User: An arginine juts from a helix of my target, a Micromonospora anti-sigma factor antagonist, beside a patch of small and hydrophobic side chains. The binder is a helical minibinder of 66 residues.

Target sequence: MSVVGDRFVSMEQRDDRLHMEITVADHAVEMRATGEVDIATVGAFRSALWAAPARPALRLDLSGVSLLSAAGVRALVAAHLRVRARGGELVLLRPDPVVERVLRATGLHRVIPIVDPCSDRELVPC

Starting binder: SRERRRRILARMLELADKAERGEMSEEDREEFRRLAREFRKGAGSFSDEERVIGIALISIYEEEQQ

Computed backbone of the complex, before any changes:
Amino acid sequence: MSVVGDRFVSMEQRDDRLHMEITVADHAVEMRATGEVDIATVGAFRSALWAAPARPALRLDLSGVSLLSAAGVRALVAAHLRVRARGGELVLLRPDPVVERVLRATGLHRVIPIVDPCSDRELVPC
Amino acid sequence: SRERRRRILARMLELADKAERGEMSEEDREEFRRLAREFRKGAGSFSDEERVIGIALISIYEEEQQ
């Protein structure tokens, strides 16, 4: 089962370090990023975020992301602004400790909602 | 105005993307500096969210120039 009544896009720009999975539903776009987001892969990351159709939520699962560079941070800012301009909300899911540290250092954790952050799980050191 | 504030942030983001691609001219760098100064001077008129975004963009850009 690939899609529930909607088209989906799997990112083709895979030179082995970033994979994007996308599922489109009526009320949300669900995305999962796996790998590294850096200057070499950010184009694929940005393209996937740009291609998402407008929905009330764009949920981006970051649990598989091991590296988020400055380029990746800017891509998230761009996505946040675009999604909000279209009436939706970008939500970041489950960033690992390294990625969560980047989001906190830039202050974006206060701007883009984070669900199930590592820092909220006191049983798991971040 | 609200439109001016949104234009400042959107343009700073565009220029930072240009810098990432190595396409930033000296005029573009001057424009970024001017927008950053305008942002800082008018920071009280930006929403809390916009202020965080603008500060992040400026900080990232300045770090990349080192």

Model: That is the target's Arg74, and the patch includes Val77, Ala78 and Leu81. Every structure and effect here is computed, with no binding measurements behind it. All mutations are in the binder, and each mutant is built on and compared with the reference, the best design so far.

User: Is binding predicted to rise after Glu64Asp?

Model: No, it falls. Position 64, on the binder's third helix, keeps its salt bridge to target Arg74. Aspartate's shorter reach may strain that pairing, but the contacts alone do not explain the drop.

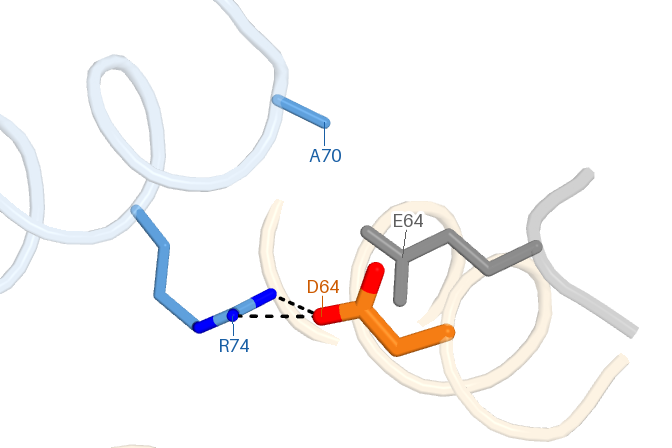
Glu64Asp beside Ala70 and Arg74, with the old side chain gray, the new one orange and target residues blue. In every panel, a dashed line is a polar contact in that particular model; the discussion ignores those that don't recur across predictions.

User: Does Leu13Val tighten or loosen the modelled complex?

Model: It loosens it. Leu13, on the first helix, rests against target Val77 and Ala78. Valine keeps only Ala78, so it is probably too short to cover the patch.

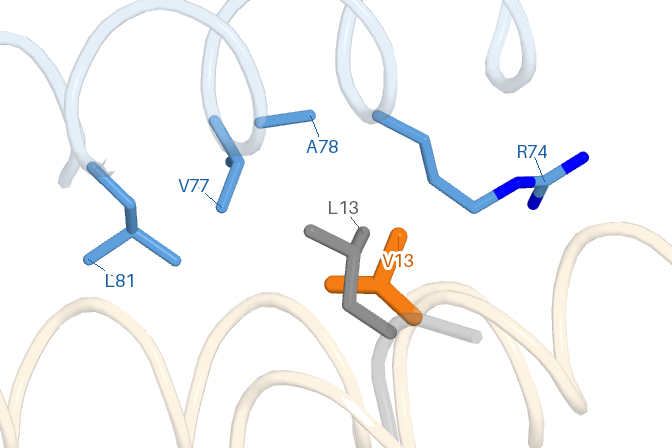
Leu13Val with target Arg74, Val77, Ala78 and Leu81.

User: Does Leu13Arg hurt predicted binding?

Model: Yes, severely, and the binder has no reliable placement. A positive charge replaces leucine against hydrophobic Val77 and Ala78 and near target Arg74, likely a poor match on both grounds.

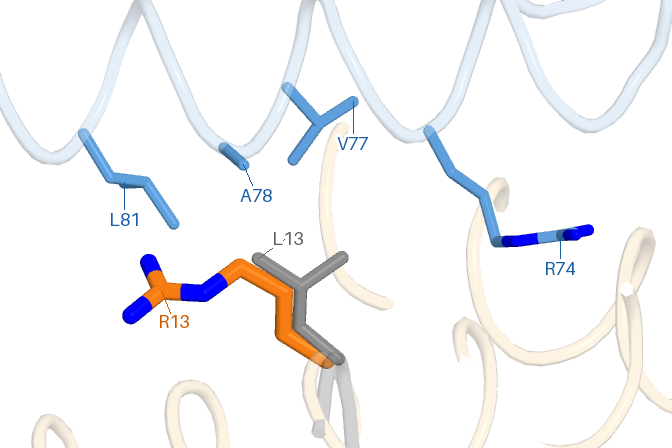
Leu13Arg laid onto the reference pose, near target Arg74, Val77, Ala78 and Leu81.

User: Does computed binding rise after Glu20Tyr?

Model: No, it falls sharply, leaving the pose uncertain. Glu20, on the first helix, forms salt bridges with target Arg46 and Arg74 while lying against Ile39 and Ala71. Tyrosine is bulkier and neutral, so it cannot supply those ion pairs.

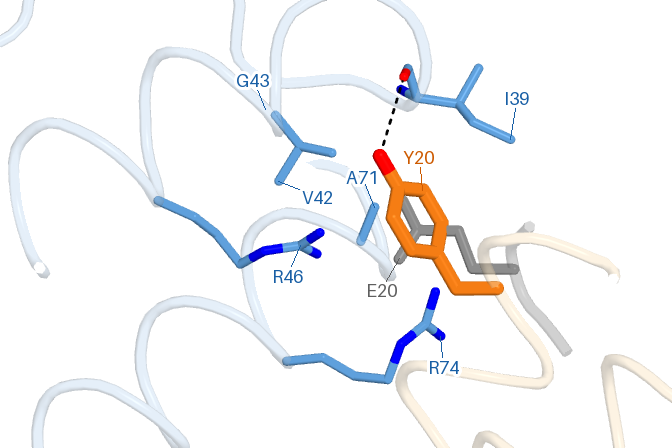
Glu20Tyr among target Ile39, Val42, Arg46, Ala71 and Arg74.

User: In the model, does Glu49Ser/Gly54Ala tighten or loosen the complex?

Model: It loosens it. Glu49, on the third helix, hydrogen-bonds to target His80, pairs with Arg84 and touches Val111; serine retains only Val111. Position 54 has no lasting target contact before or after, which points toward Glu49Ser without isolating it.

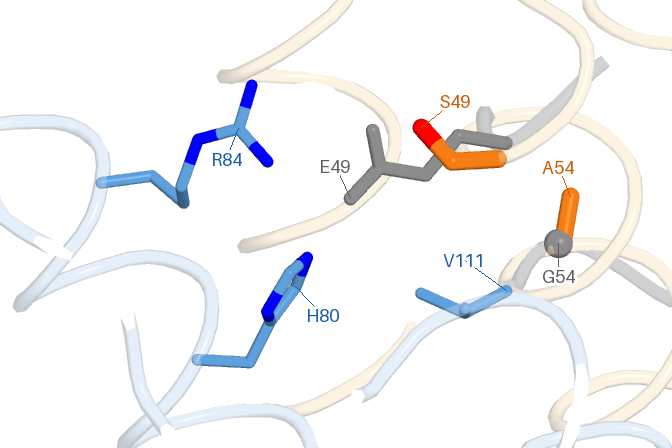
Glu49Ser/Gly54Ala with target His80, Arg84 and Val111.

User: Is Leu13Glu/Ala16Ser expected to hurt binding?

Model: Yes, badly, and no dependable pose emerges. Glutamate brings charge to the hydrophobic spot Leu13 covers, while serine adds polarity where Ala16 grazes target Arg74. Burying a charge is a plausible cause, though either mutation could contribute.

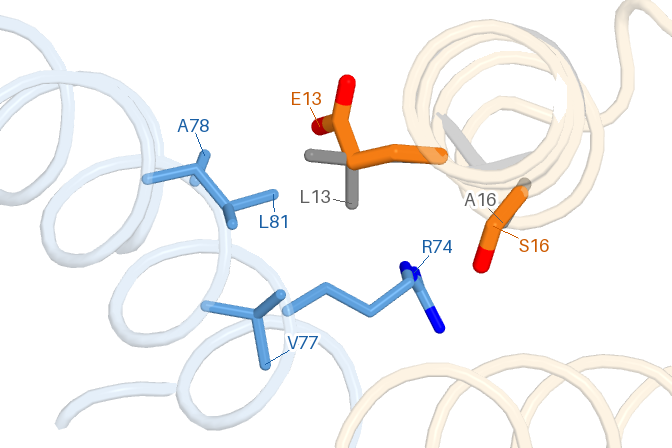
Leu13Glu/Ala16Ser laid onto the reference pose, near target Arg74, Val77, Ala78 and Leu81.

User: Does predicted binding go up with Leu13Ile/Ile60Val?

Model: No, it goes down. Ile13 keeps target Ala78 but loses Val77, which binder Leu57 now contacts. On the third helix, position 60 trades target Val73 for Ala70 and Arg74. Both positions stay hydrophobic, suggesting that shape matters too, but their effects cannot be separated.

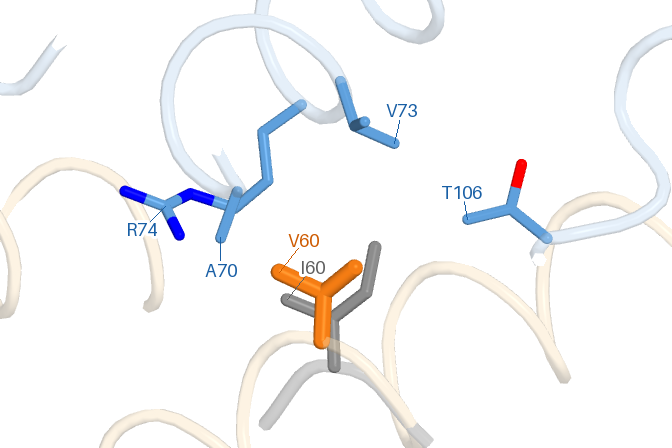
Ile60Val with target Ala70, Val73, Arg74 and Thr106.

User: Is the modelled complex tighter or looser with Leu57Gln/Glu64Asp?

Model: Much looser, with no trustworthy pose. Leu57, on the third helix, lightly touches target Arg74 and Val77. Glu64Asp alone costs less, so a polar glutamine beside the hydrophobic patch probably adds to the damage.

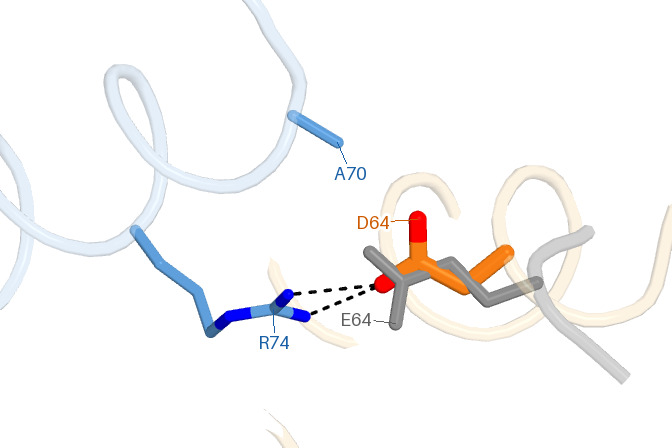
Glu64Asp, from the double mutant, near target Ala70 and Arg74.

User: Does Ile53Leu harm computed binding?

Model: Yes, it does. Ile53, on the third helix, touches target Val111, and leucine extends that to Val77, His80 and Leu81. The contacts do not explain the loss: touching more of the target need not mean fitting it better.

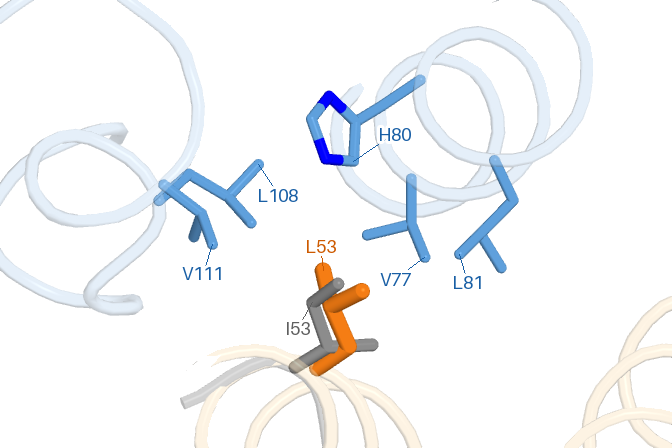
Ile53Leu among target Val77, His80, Leu81, Leu108 and Val111.

User: Is binding predicted to rise after Glu49His?

Model: Yes, it rises, and this mutant becomes the reference. Histidine gives up the salt bridge to target Arg84 but keeps the His80 hydrogen bond and Val111 contact, and lies against both His80 and Arg84. Binder Ile53 gains Val77 and Leu81, and Ala56 gains Leu108, while Val52 leaves Gly107. A ring that both packs and hydrogen-bonds seems to suit this spot better than a charge.

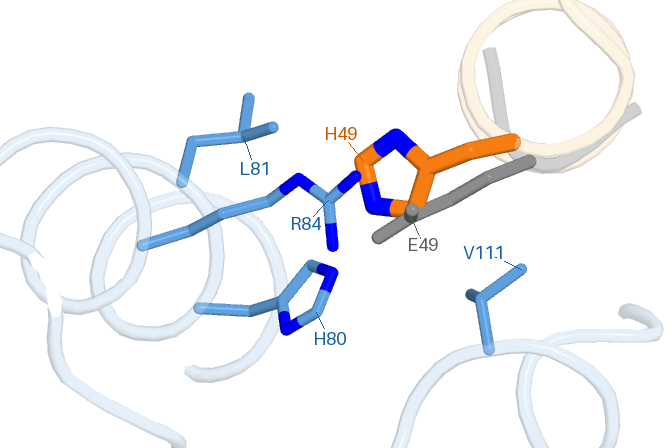
Glu49His with target His80, Leu81, Arg84 and Val111.

User: Does Glu20Tyr/Glu64Phe tighten or loosen the computed complex?

Model: It loosens it greatly, and the binder's position becomes uncertain. Neutral aromatics replace Glu20, which pairs with target Arg46 and Arg74, and Glu64, which pairs with Arg74. Losing those salt bridges is the likely problem.

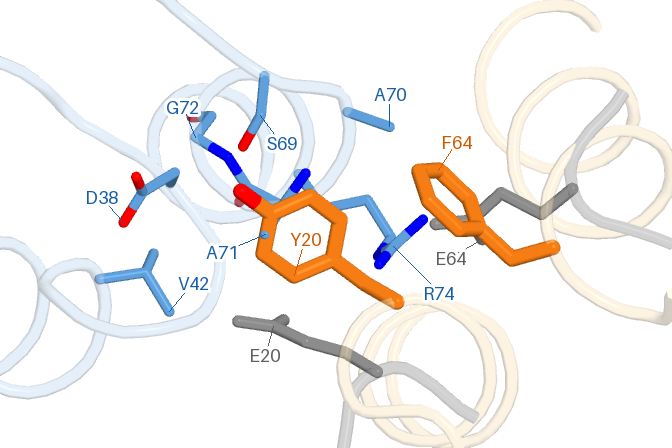
Glu20Tyr/Glu64Phe laid onto the reference pose, near target Asp38, Val42, Ala70, Ala71 and Arg74.

User: Does Ala16Val/Glu20Pro hurt predicted binding?

Model: Yes, greatly, with no convincing pose. Proline removes Glu20's salt bridges and tends to disrupt helices, while valine adds bulk where Ala16 skims target Arg74. Their shares of the loss are unknown.

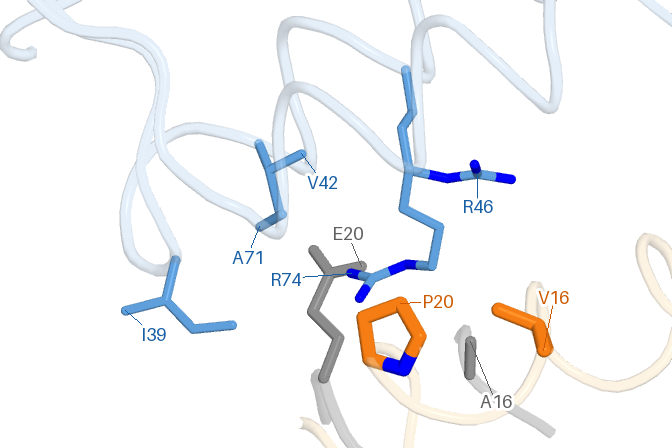
Ala16Val/Glu20Pro with target Ile39, Val42, Arg46, Ala71 and Arg74.

User: Does modelled binding rise with Ile53Met/Leu57Ala?

Model: No, it drops steeply, and the pose is unresolved. In the reference, Ile53 covers target Val77 and Leu81, and Leu57 also meets Val77. Flexible methionine and small alanine together may leave that surface poorly filled.

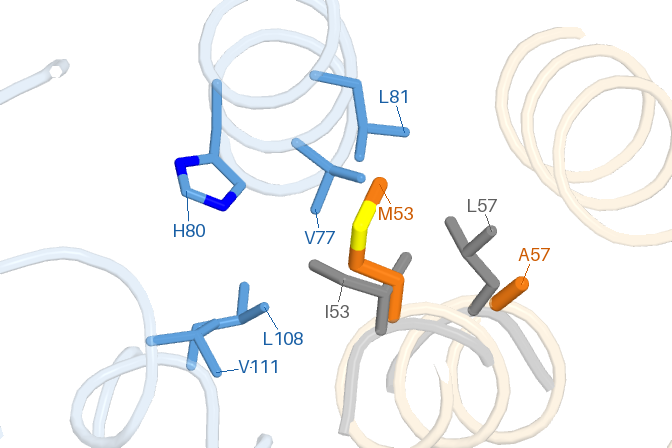
Ile53Met/Leu57Ala laid onto the reference pose, near target Val77, His80, Leu81, Leu108 and Val111.

User: In the model, does His49Ser tighten or loosen the complex?

Model: It loosens it. Serine keeps target Val111 but loses His80 and Arg84, presumably for lack of reach. Binder Ile53 also leaves Val77 and Leu81, and Glu20 loses its Arg46 salt bridge. New contacts, including binder Leu13 and Asp17 with Arg74, do not compensate.

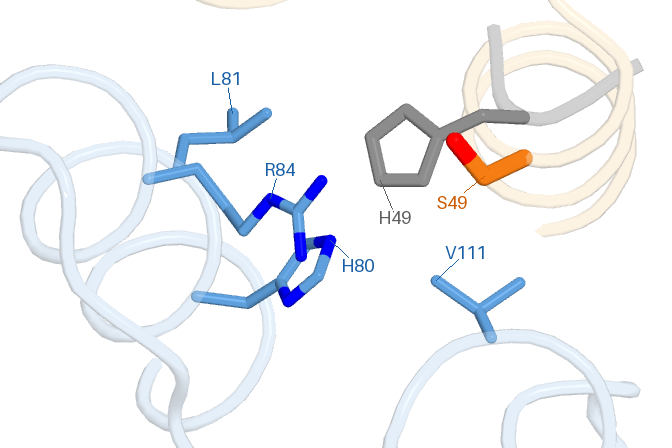
His49Ser with target His80, Leu81, Arg84 and Val111.

User: Is Arg6Phe/Asp17Glu expected to hurt binding?

Model: No, it helps greatly, and both first-helix mutations join His49 in the reference. Arg6 has no stable target contact, whereas Phe6 brushes Leu81. Glu17 keeps aspartate's salt bridge to target Arg46 and also lies against that residue. Binder Leu13 gains contact with Arg74 as Ile60 loses it. A longer acid and less positive charge may both suit this arginine-rich site, but neither mutation is tested alone.

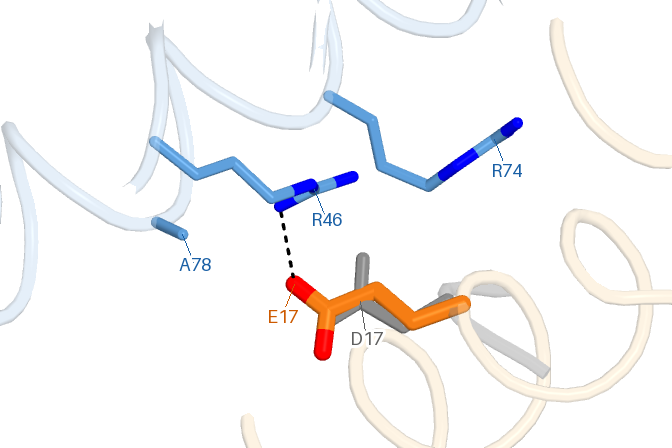
Asp17Glu with target Arg46, Arg74 and Ala78.

User: On this reference, does predicted binding rise after His49Ser?

Model: No, it falls, this time by a large margin. Serine again holds only target Val111, losing His80 and Arg84. Binder Ile53 loses Val77, Ala56 loses Leu108 and Ile60 loses Ala70, despite gains such as Leu13 meeting Val77. Histidine may help seat the whole third helix.

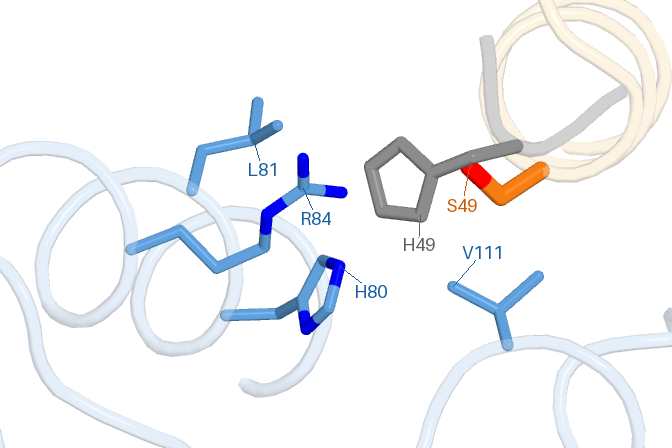
His49Ser beside target His80, Leu81, Arg84 and Val111.

User: Does Glu20Ser/Ile53Thr tighten or loosen the modelled complex?

Model: It loosens it markedly, with no reliable pose. Serine cannot form Glu20's salt bridges to target Arg46 and Arg74, and threonine puts a hydroxyl where Ile53 meets Val77 and Leu81. Either could account for the loss.

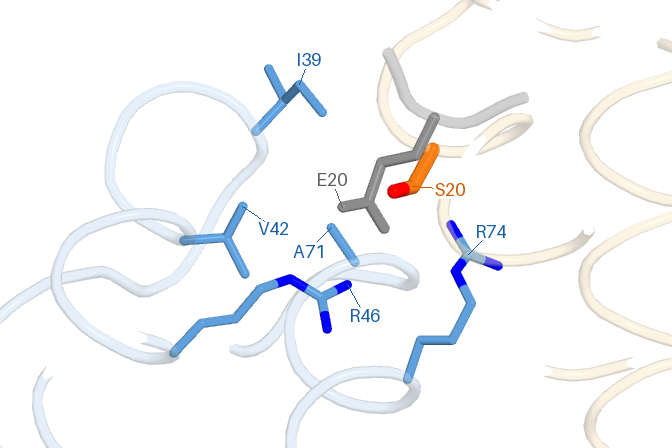
Glu20Ser/Ile53Thr laid onto the reference pose, near target Ile39, Val42, Arg46, Ala71 and Arg74.

User: Does Glu27Ala/Val52Ile hurt computed binding?

Model: No, it is essentially unchanged, so the reference stays. Position 27, on the second helix, has no persistent target contact either way. Ile52, on the third, keeps target Val111 and adds Arg110, and binder Ile53 gains Val111, without apparent benefit.

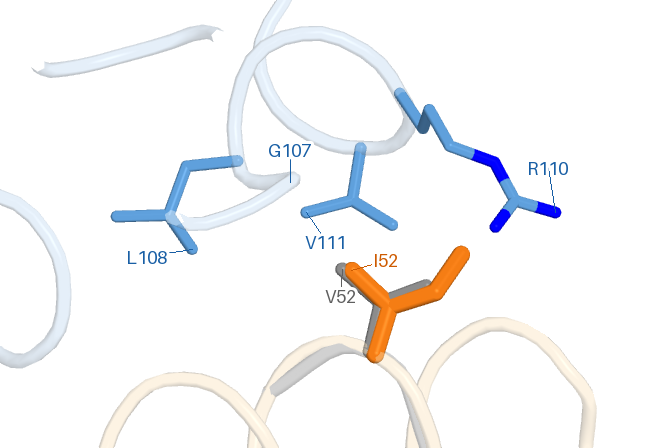
Val52Ile with target Gly107, Leu108, Arg110 and Val111.

User: Which design is best overall?

Model: The one carrying Arg6Phe/Asp17Glu/Glu49His, which has a confidently modelled interface and is predicted to bind far better than the start.

Final binder: SRERRFRILARMLELAEKAERGEMSEEDREEFRRLAREFRKGAGSFSDHERVIGIALISIYEEEQQ

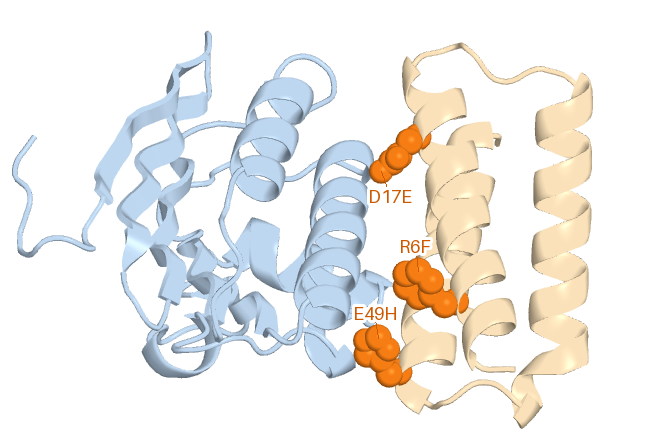
The final complex, with the target pale blue, the binder pale orange and side chains that differ from the start as orange spheres.

User: What does this target want from a binder?

Model: The predictions favor acids facing its arginines: binder Glu20 between Arg46 and Arg74, Glu17 against Arg46, and glutamate over aspartate at 64, against Arg74. Glu17's benefit is seen only together with Phe6, near target Leu81.

They also favor well-fitted hydrophobic side chains: Leu13 on target Ala78 and Arg74, Ile53 on Val77 and Leu81, Leu57 on Val77, and Ile60 on Ala70, Val73 and Thr106. Binder Ala56 meets Leu108, and position 52 appears to accept valine or isoleucine against Val111. At 49, histidine is preferred to glutamate or serine, packing against target His80 and Arg84 while hydrogen-bonding to His80.

They disfavor replacing Glu20 with neutral residues, putting charged or polar groups against the hydrophobic patch, and shrinking His49 to serine. Even conservative swaps at 13 and 53 weaken predicted binding, so the shape of a side chain deserves as much care as its chemistry.